# Side chains at the interface of a nanobody and ribosomal protein uL24

The starting design is a 121-residue nanobody that lays its three CDR loops and part of its framework against strands and loops of large ribosomal subunit protein uL24, from Buchnera aphidicola subsp. Acyrthosiphon pisum. Nothing here has been assayed: both the structures and the effects on binding are computed.

Target sequence: MALKLRRNDSVVILTGKDKGKTGIIKNILSLNQVIVKGLNLIKKHQKPVPSQNKSGGIIEKEAPIHISNIAILNPESNKADRIGFRFEEGRKVRFFKSTGKTIQ

Starting binder: QVQLQESGGGLVQPGGSLRLSCAASGFTLSDGYSSWVRQAPGEGREWVSTILGSDGETYYADSVEGRFTIARDNVKNTLYLLMDSLKSDDTAVYYCARTDEEDDGELKFYWGQGTQVTVSS

A model of the two together, with the target as the first chain:
Amino acid sequence: MALKLRRNDSVVILTGKDKGKTGIIKNILSLNQVIVKGLNLIKKHQKPVPSQNKSGGIIEKEAPIHISNIAILNPESNKADRIGFRFEEGRKVRFFKSTGKTIQ
Amino acid sequence: QVQLQESGGGLVQPGGSLRLSCAASGFTLSDGYSSWVRQAPGEGREWVSTILGSDGETYYADSVEGRFTIARDNVKNTLYLLMDSLKSDDTAVYYCARTDEEDDGELKFYWGQGTQVTVSS
């Protein structure tokens, strides 16, 4: 199954402590794991890495979120939507299924 | 041609340690995201760890956090997984994986052939 989400997509969290919150995909870690900026924050002890100017200590870091727990956010409805595919001018593009509008 | 070859698997007792290696050719590891994924008998593939491109930020599945370390040697173009405090639940075939983003934003995934890790008393 191909991953429908892309980096920089607006998404809404479907489950857990952040349910209903929205955010922007920062990283795609795998076929089924993403990082959403500012969400799913955890406290993590980071070891010092002097060669990279990392002093260590306790930091807040986005933890991975499984794609089954998020959905694309439709900006018109401000609700979770589904992604469809179609061709426009010979290029495969994504579109919001509820409105038919192309996802930029 | 993109190629990934894993090595370093084997039989180890619970509490033991292993270092897996993944030799990469046809691309530079630091140009993208590199991952370890594992598959236990009769189960689906489970994401283990990812190291990001040039900044080297690392992420781990909850099941391995604190026990496994992902690392990259940019000179040898080799990805590593240092596994400590191994448990029987870690028994699996371990795959080195690569994710590339195409110009249109589409993601492309590459896998090696895998290396068997067996944790048994």

Numbering runs sequentially along each chain, without an antibody scheme. The site centres on the target's Asn27 to Leu31, surrounded by the binder's Tyr33, Ser35, Trp47, Thr50, Tyr59, Leu107, Phe109 and Trp111. On the flanks, binder Glu57 forms a salt bridge with target Lys61, and binder Glu101 with target Arg7. Each variant is built on and compared with the best design so far, called the reference.

## CDR2 against target Leu29 and Lys61

Per the model, changing binder tyrosine 59 to methionine probably lowers affinity sharply. The tyrosine rests against target Leu29, Ile35, Lys61 and Pro64, whereas the variant cannot be placed reliably. A flexible chain may be a poor substitute for a broad ring, even when it is hydrophobic.

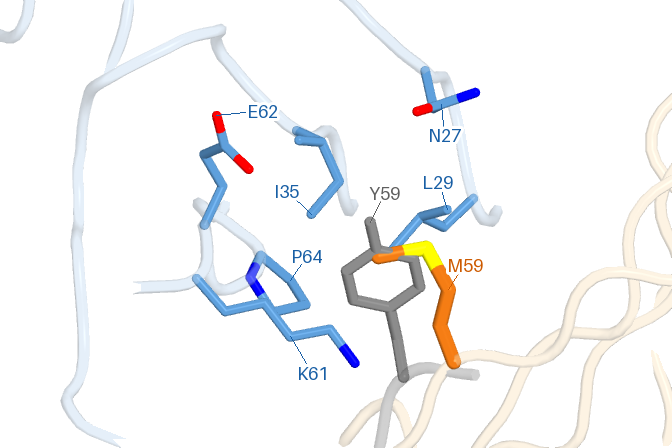
Tyrosine 59 (gray) to methionine (orange), with target residues including Leu29, Ile35, Lys61 and Pro64 in blue. Each close-up shows one of several predicted models, with close polar atoms joined by dashes; the discussion ignores those that don't recur across predictions.

Once leucine 52 goes to aspartate, the binder is predicted to hold the target more loosely. The leucine only grazes target Asn27 and Leu29, and the variant's placement is uncertain. One possible cost is putting a charge beside the nonpolar Leu29.

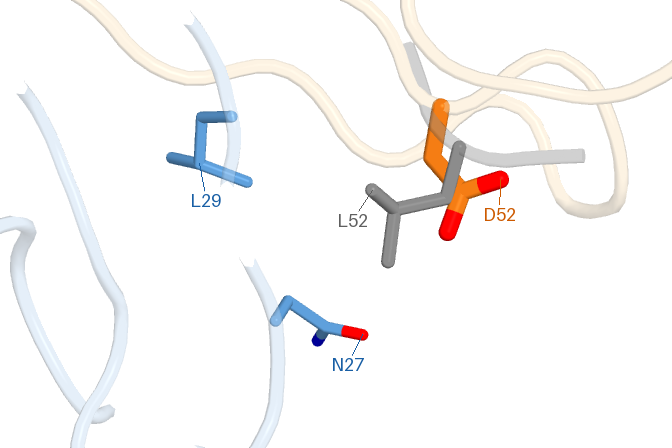
Leucine 52 to aspartate, beside target Asn27 and Leu29.

The tyrosine 59 to aspartate variant is expected to bind far less tightly than the reference. No dependable pose emerges, but a short, charged side chain seems ill suited to the largely nonpolar patch the ring covers.

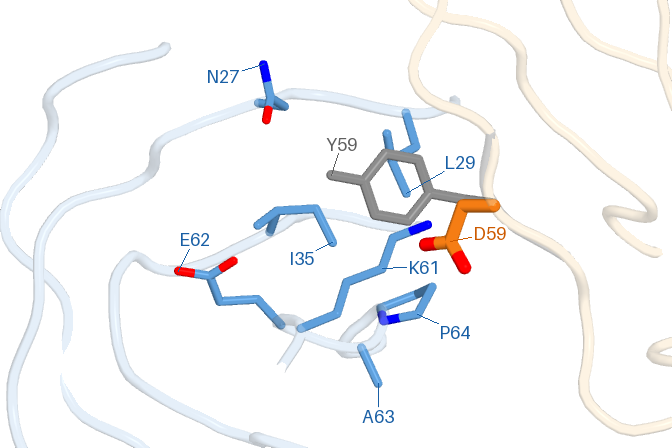
Tyrosine 59 to aspartate, overlaid on the earlier pose, with target Leu29, Ile35, Lys61 and Pro64.

Modelled binding after glutamate 57 to aspartate moves neither up nor down. The shorter acid loses both the packing and the salt bridge with target Lys61, which suggests that this pairing contributes little. The starting design remains the reference.

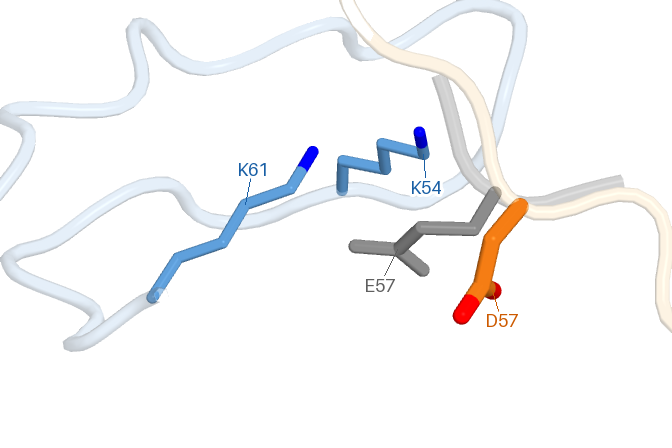
Glutamate 57 to aspartate, with target Lys54 and Lys61.

## CDR3 near the target's N-terminus, and the CDR2 backbone

Changing leucine 107 to valine probably leaves affinity unaltered, according to the model. Valine keeps target Ile28 but no longer reaches Leu3. Binder Gly105 also loses its backbone hydrogen bond to target Arg6, while binder Glu101 settles against target Arg7. The lost contacts appear minor or compensated.

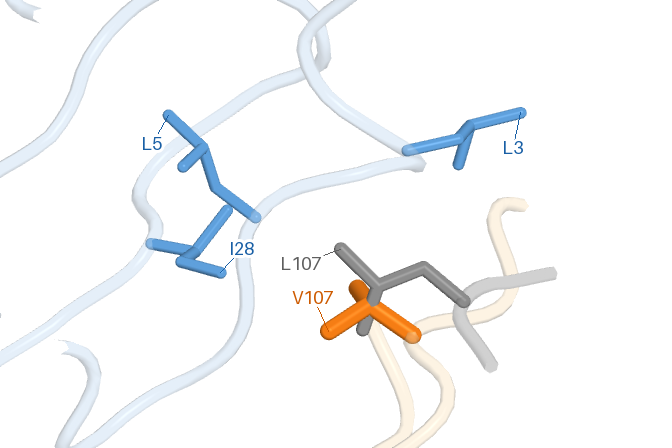
Leucine 107 to valine, near target Leu3, Leu5 and Ile28.

With threonine 58 to tryptophan and leucine 107 to arginine together, the computed binding is looser. In the reference, the backbone of Thr58 hydrogen bonds to target Lys61, and Leu107 touches target Leu3 and Ile28. The variant has no trustworthy pose, so either added bulk at 58 or charge at the nonpolar 107 site could be responsible.

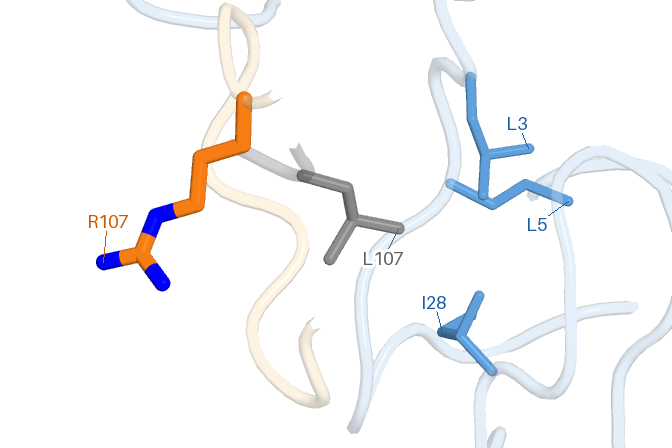
Leucine 107 to arginine, overlaid on the earlier pose, with target Leu3, Leu5 and Ile28.

The glutamate 106 to tryptophan variant is predicted to bind about as tightly as the reference. Glutamate just brushes target Arg6, while tryptophan spreads over target Arg6, Phe85, Lys92, Val93 and Arg94 and hydrogen bonds to the Lys92 backbone. The contacts do not explain why this larger footprint brings no gain, and the edit is not kept.

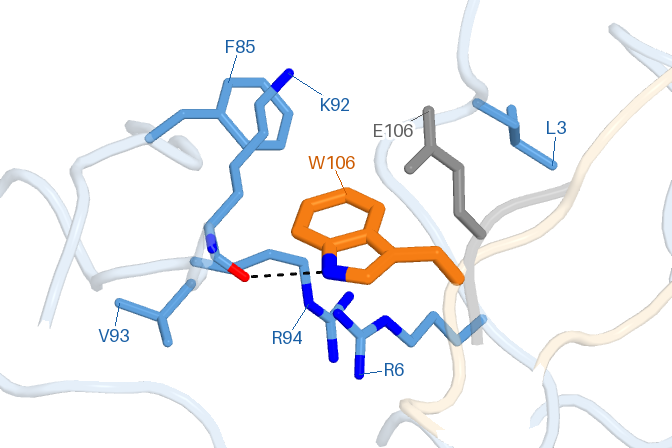
Glutamate 106 to tryptophan, with target Arg6, Phe85, Lys92, Val93 and Arg94.

## Around target Asn27 to Leu31

Per the model, binding after tyrosine 33 to asparagine moves upward. Tyrosine leans on target Asn27 and Ile28 and hydrogen bonds to Asn27. Asparagine instead bonds to the Ile28 backbone, and binder Leu52 now lies against target Asn27. A small amide plausibly suits this accessible stretch of main chain better than a bulky ring. This variant becomes the reference.

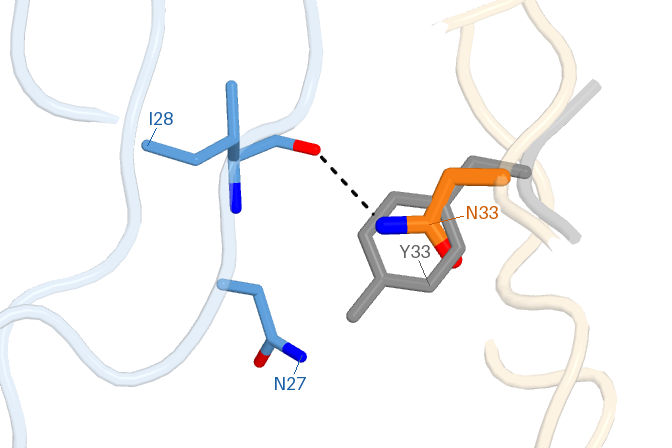
Tyrosine 33 to asparagine, beside target Asn27 and Ile28.

Combining threonine 50 to aspartate with glutamate 106 to arginine greatly lowers predicted affinity. Position 50 still touches target Leu29, but its hydrogen bond moves from that residue's backbone to the backbone of Ser30. Position 106 still only skims target Arg6. Elsewhere the framework gains contact with target Leu31, while CDR3 loses packing against target Leu3 and Ser30. Burying an acid at 50 may be costly, though neither edit is tested alone.

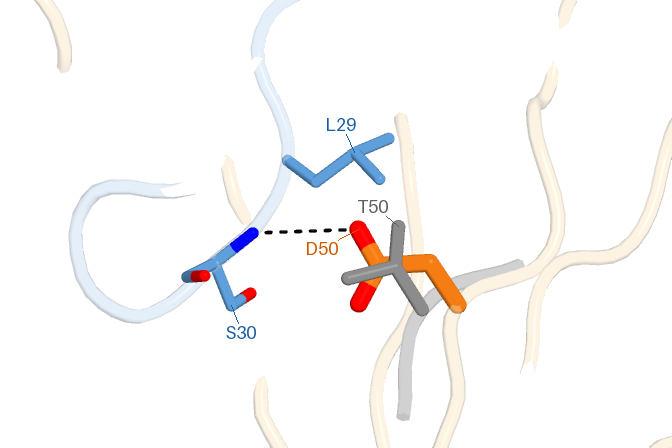
Threonine 50 to aspartate, beside target Leu29 and Ser30.

Once threonine 99 goes to isoleucine, the binder is expected to grip more tightly. Threonine makes no lasting contact, whereas isoleucine reaches target Ile28, Leu29 and Ser30. The added nonpolar packing apparently outweighs the loss of binder Ser35's hydrogen bond to the target Leu29 backbone. Ile99 joins Asn33 in the reference.

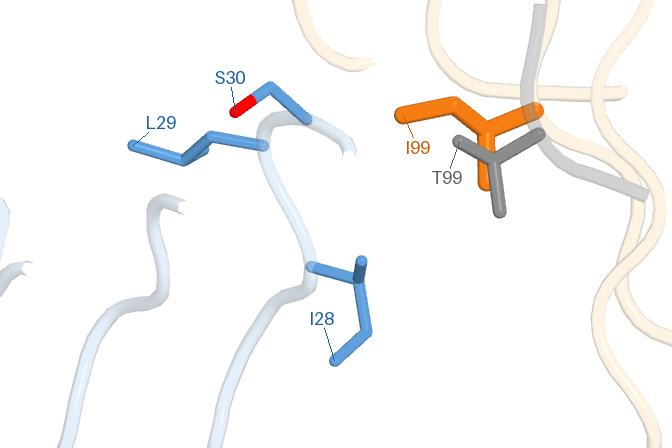
Threonine 99 to isoleucine, with target Ile28, Leu29 and Ser30.

The variant carrying leucine 52 to valine and phenylalanine 109 to serine binds less tightly than the reference in the model. Valine still meets target Asn27, but serine gives up the ring's contacts with target Ser30 and Leu31. Binder Ile99 shifts from target Ile28 and Leu29 toward Leu31, and binder Asp104 loses a backbone hydrogen bond to target Arg6. The missing ring is a plausible cause, but the pair does not isolate it.

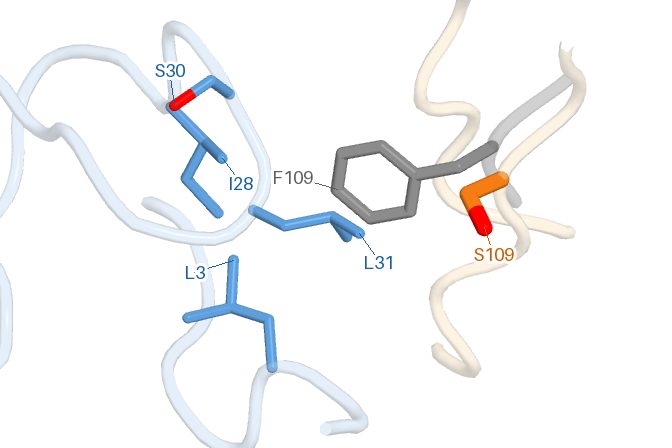
Phenylalanine 109 to serine, with target Leu3, Ile28, Ser30 and Leu31.

Computed binding after tyrosine 59 to glutamate moves downward. Glutamate retains target Leu29 and Pro64 and forms a salt bridge with Lys61, but misses Ile35. Binder Glu57 loses its packing against target Lys61, and binder Thr58 its backbone hydrogen bond there. As with methionine and aspartate, the ring's coverage seems hard to replace, even with a matched charge.

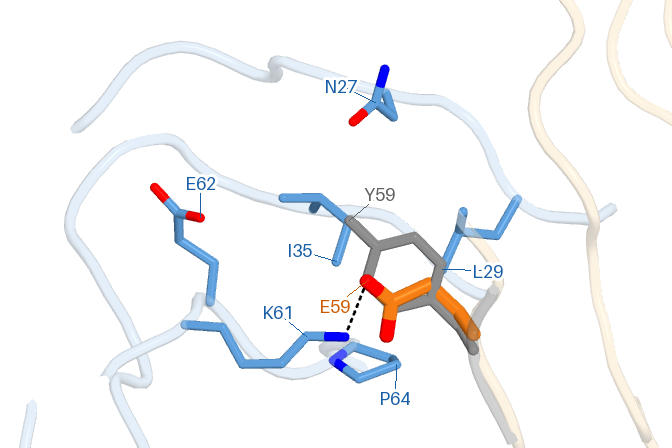
Tyrosine 59 to glutamate, with target Leu29, Ile35, Lys61 and Pro64.

Per the model, leucine 52 to methionine plus isoleucine 99 to phenylalanine probably lowers affinity. Methionine keeps target Asn27, and phenylalanine keeps target Ile28 and Leu29 but not Ser30. Binder Asn33 loses its hydrogen bond, and binder Tyr59 and Trp111 part from target Pro64 and Leu31 respectively. Extra bulk may be nudging the interface out of position, though the two edits cannot be separated.

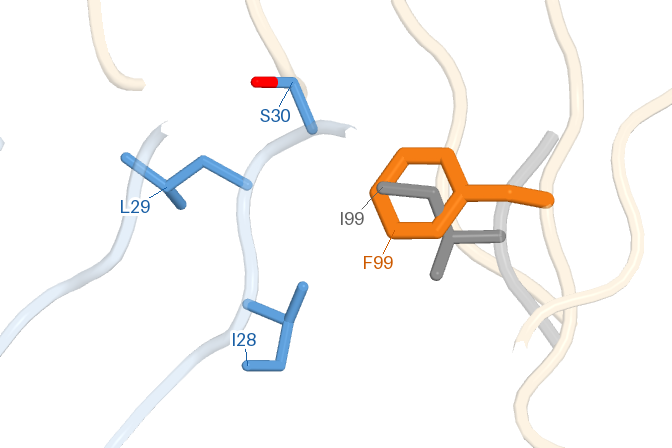
Isoleucine 99 to phenylalanine, with target Ile28, Leu29 and Ser30.

## CDR3 beside target Arg6, Arg7 and Ile28

With aspartate 100 to alanine and leucine 107 to isoleucine, the binder is predicted to bind more tightly. Neither residue at 100 steadily touches the target, and position 107 keeps target Ile28 while dropping Leu3. The contacts do not account for the gain, which might involve the loop's shape or charge. Both edits enter the reference.

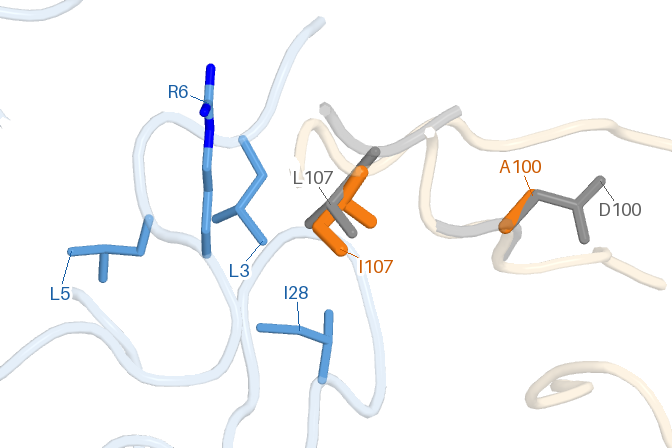
Leucine 107 to isoleucine and aspartate 100 to alanine, with target Leu3, Leu5, Arg6 and Ile28.

The variant with glutamate 101 to tryptophan and glutamate 106 to tyrosine is expected to bind far less tightly than the reference. Position 101 trades its salt bridge with target Arg7 for packing against Arg6. The tyrosine reaches target Phe85 and Lys92, hydrogen bonding to the latter. Since an aromatic at 106 is tolerated in an earlier variant, suspicion falls on 101, although removing both acids near a basic patch may also matter.

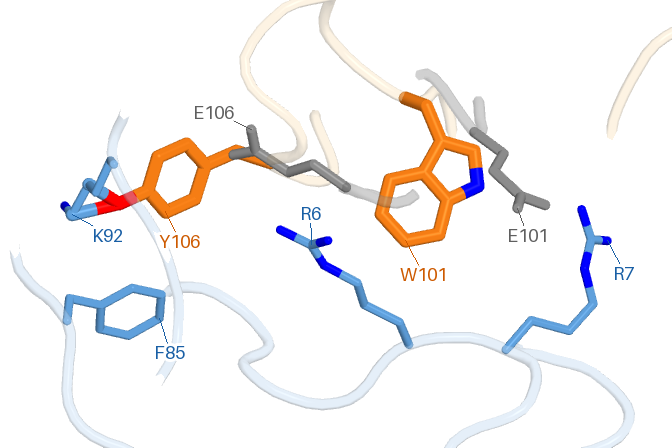
Glutamate 106 to tyrosine and glutamate 101 to tryptophan, with target Arg6, Arg7, Phe85 and Lys92.

Modelled binding after isoleucine 107 to valine stays level. Both side chains touch target Ile28, and binder Glu101 again gains packing against target Arg7. A smaller branched residue appears sufficient, but the reference keeps isoleucine.

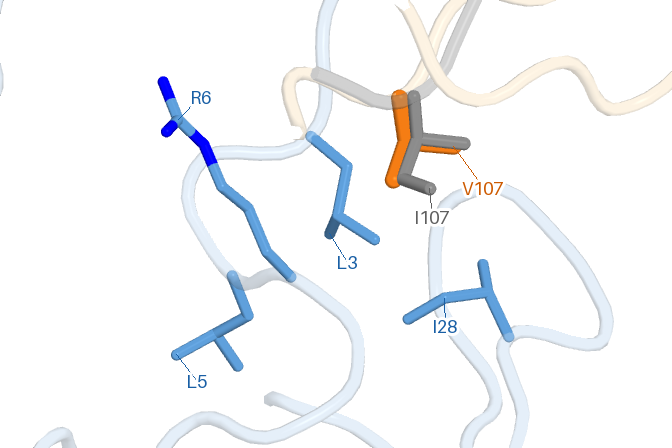
Isoleucine 107 to valine, with target Leu3, Leu5, Arg6 and Ile28.

Per the model, aspartate 103 to glutamate probably does not alter affinity. Neither acid engages the target consistently and the charge is the same, so there is little reason for a shift. The edit is not carried forward.

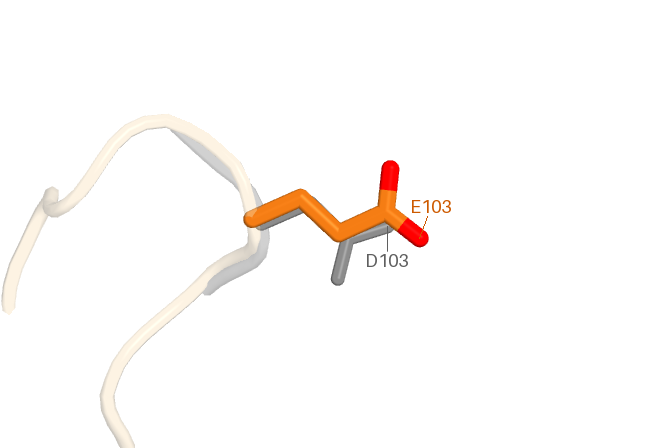
Aspartate 103 to glutamate, with no target residue near enough to draw.

## The whole interface

The best design carries tyrosine 33 to asparagine, threonine 99 to isoleucine, aspartate 100 to alanine and leucine 107 to isoleucine. It is predicted to bind far better than the start, and its interface is modelled with confidence.

Final binder: QVQLQESGGGLVQPGGSLRLSCAASGFTLSDGNSSWVRQAPGEGREWVSTILGSDGETYYADSVEGRFTIARDNVKNTLYLLMDSLKSDDTAVYYCARIAEEDDGEIKFYWGQGTQVTVSS

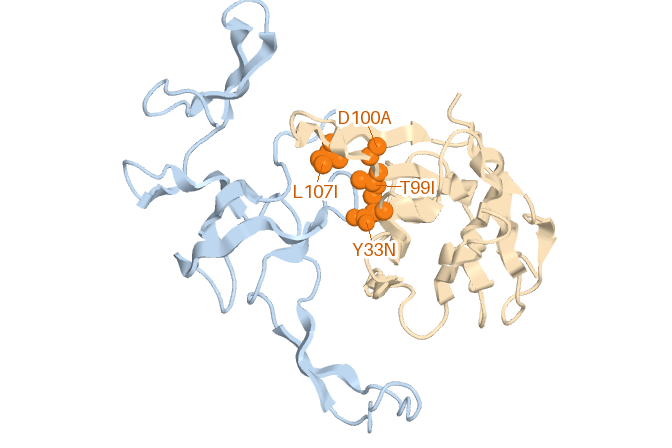
The final complex, with the target pale blue, the binder pale orange and side chains that differ from the start as orange spheres.

The predictions favor a close fit around the target's Asn27 to Leu31. On the binder, that means a small hydrogen-bonding residue at 33, a branched hydrophobic one at 99, and tyrosine at 59 to span target Leu29, Ile35, Lys61 and Pro64. Binder Trp47, Thr50, Leu52, Phe109 and Trp111 complete this surface, although the tryptophans are never varied. In CDR3, the predictions favor an aliphatic residue at 107, with isoleucine alongside Ala100 doing well, and probably an acid at 101 facing target Arg7.

They argue against acids at binder positions 52 and 59 and, less certainly because the edits come in pairs, against charge at 50 or 107, large rings at 58, 99 or 101, and serine at 109. Extra contacts alone are a poor guide: neither a tryptophan at 106 nor a salt bridge from 59 improves predicted binding.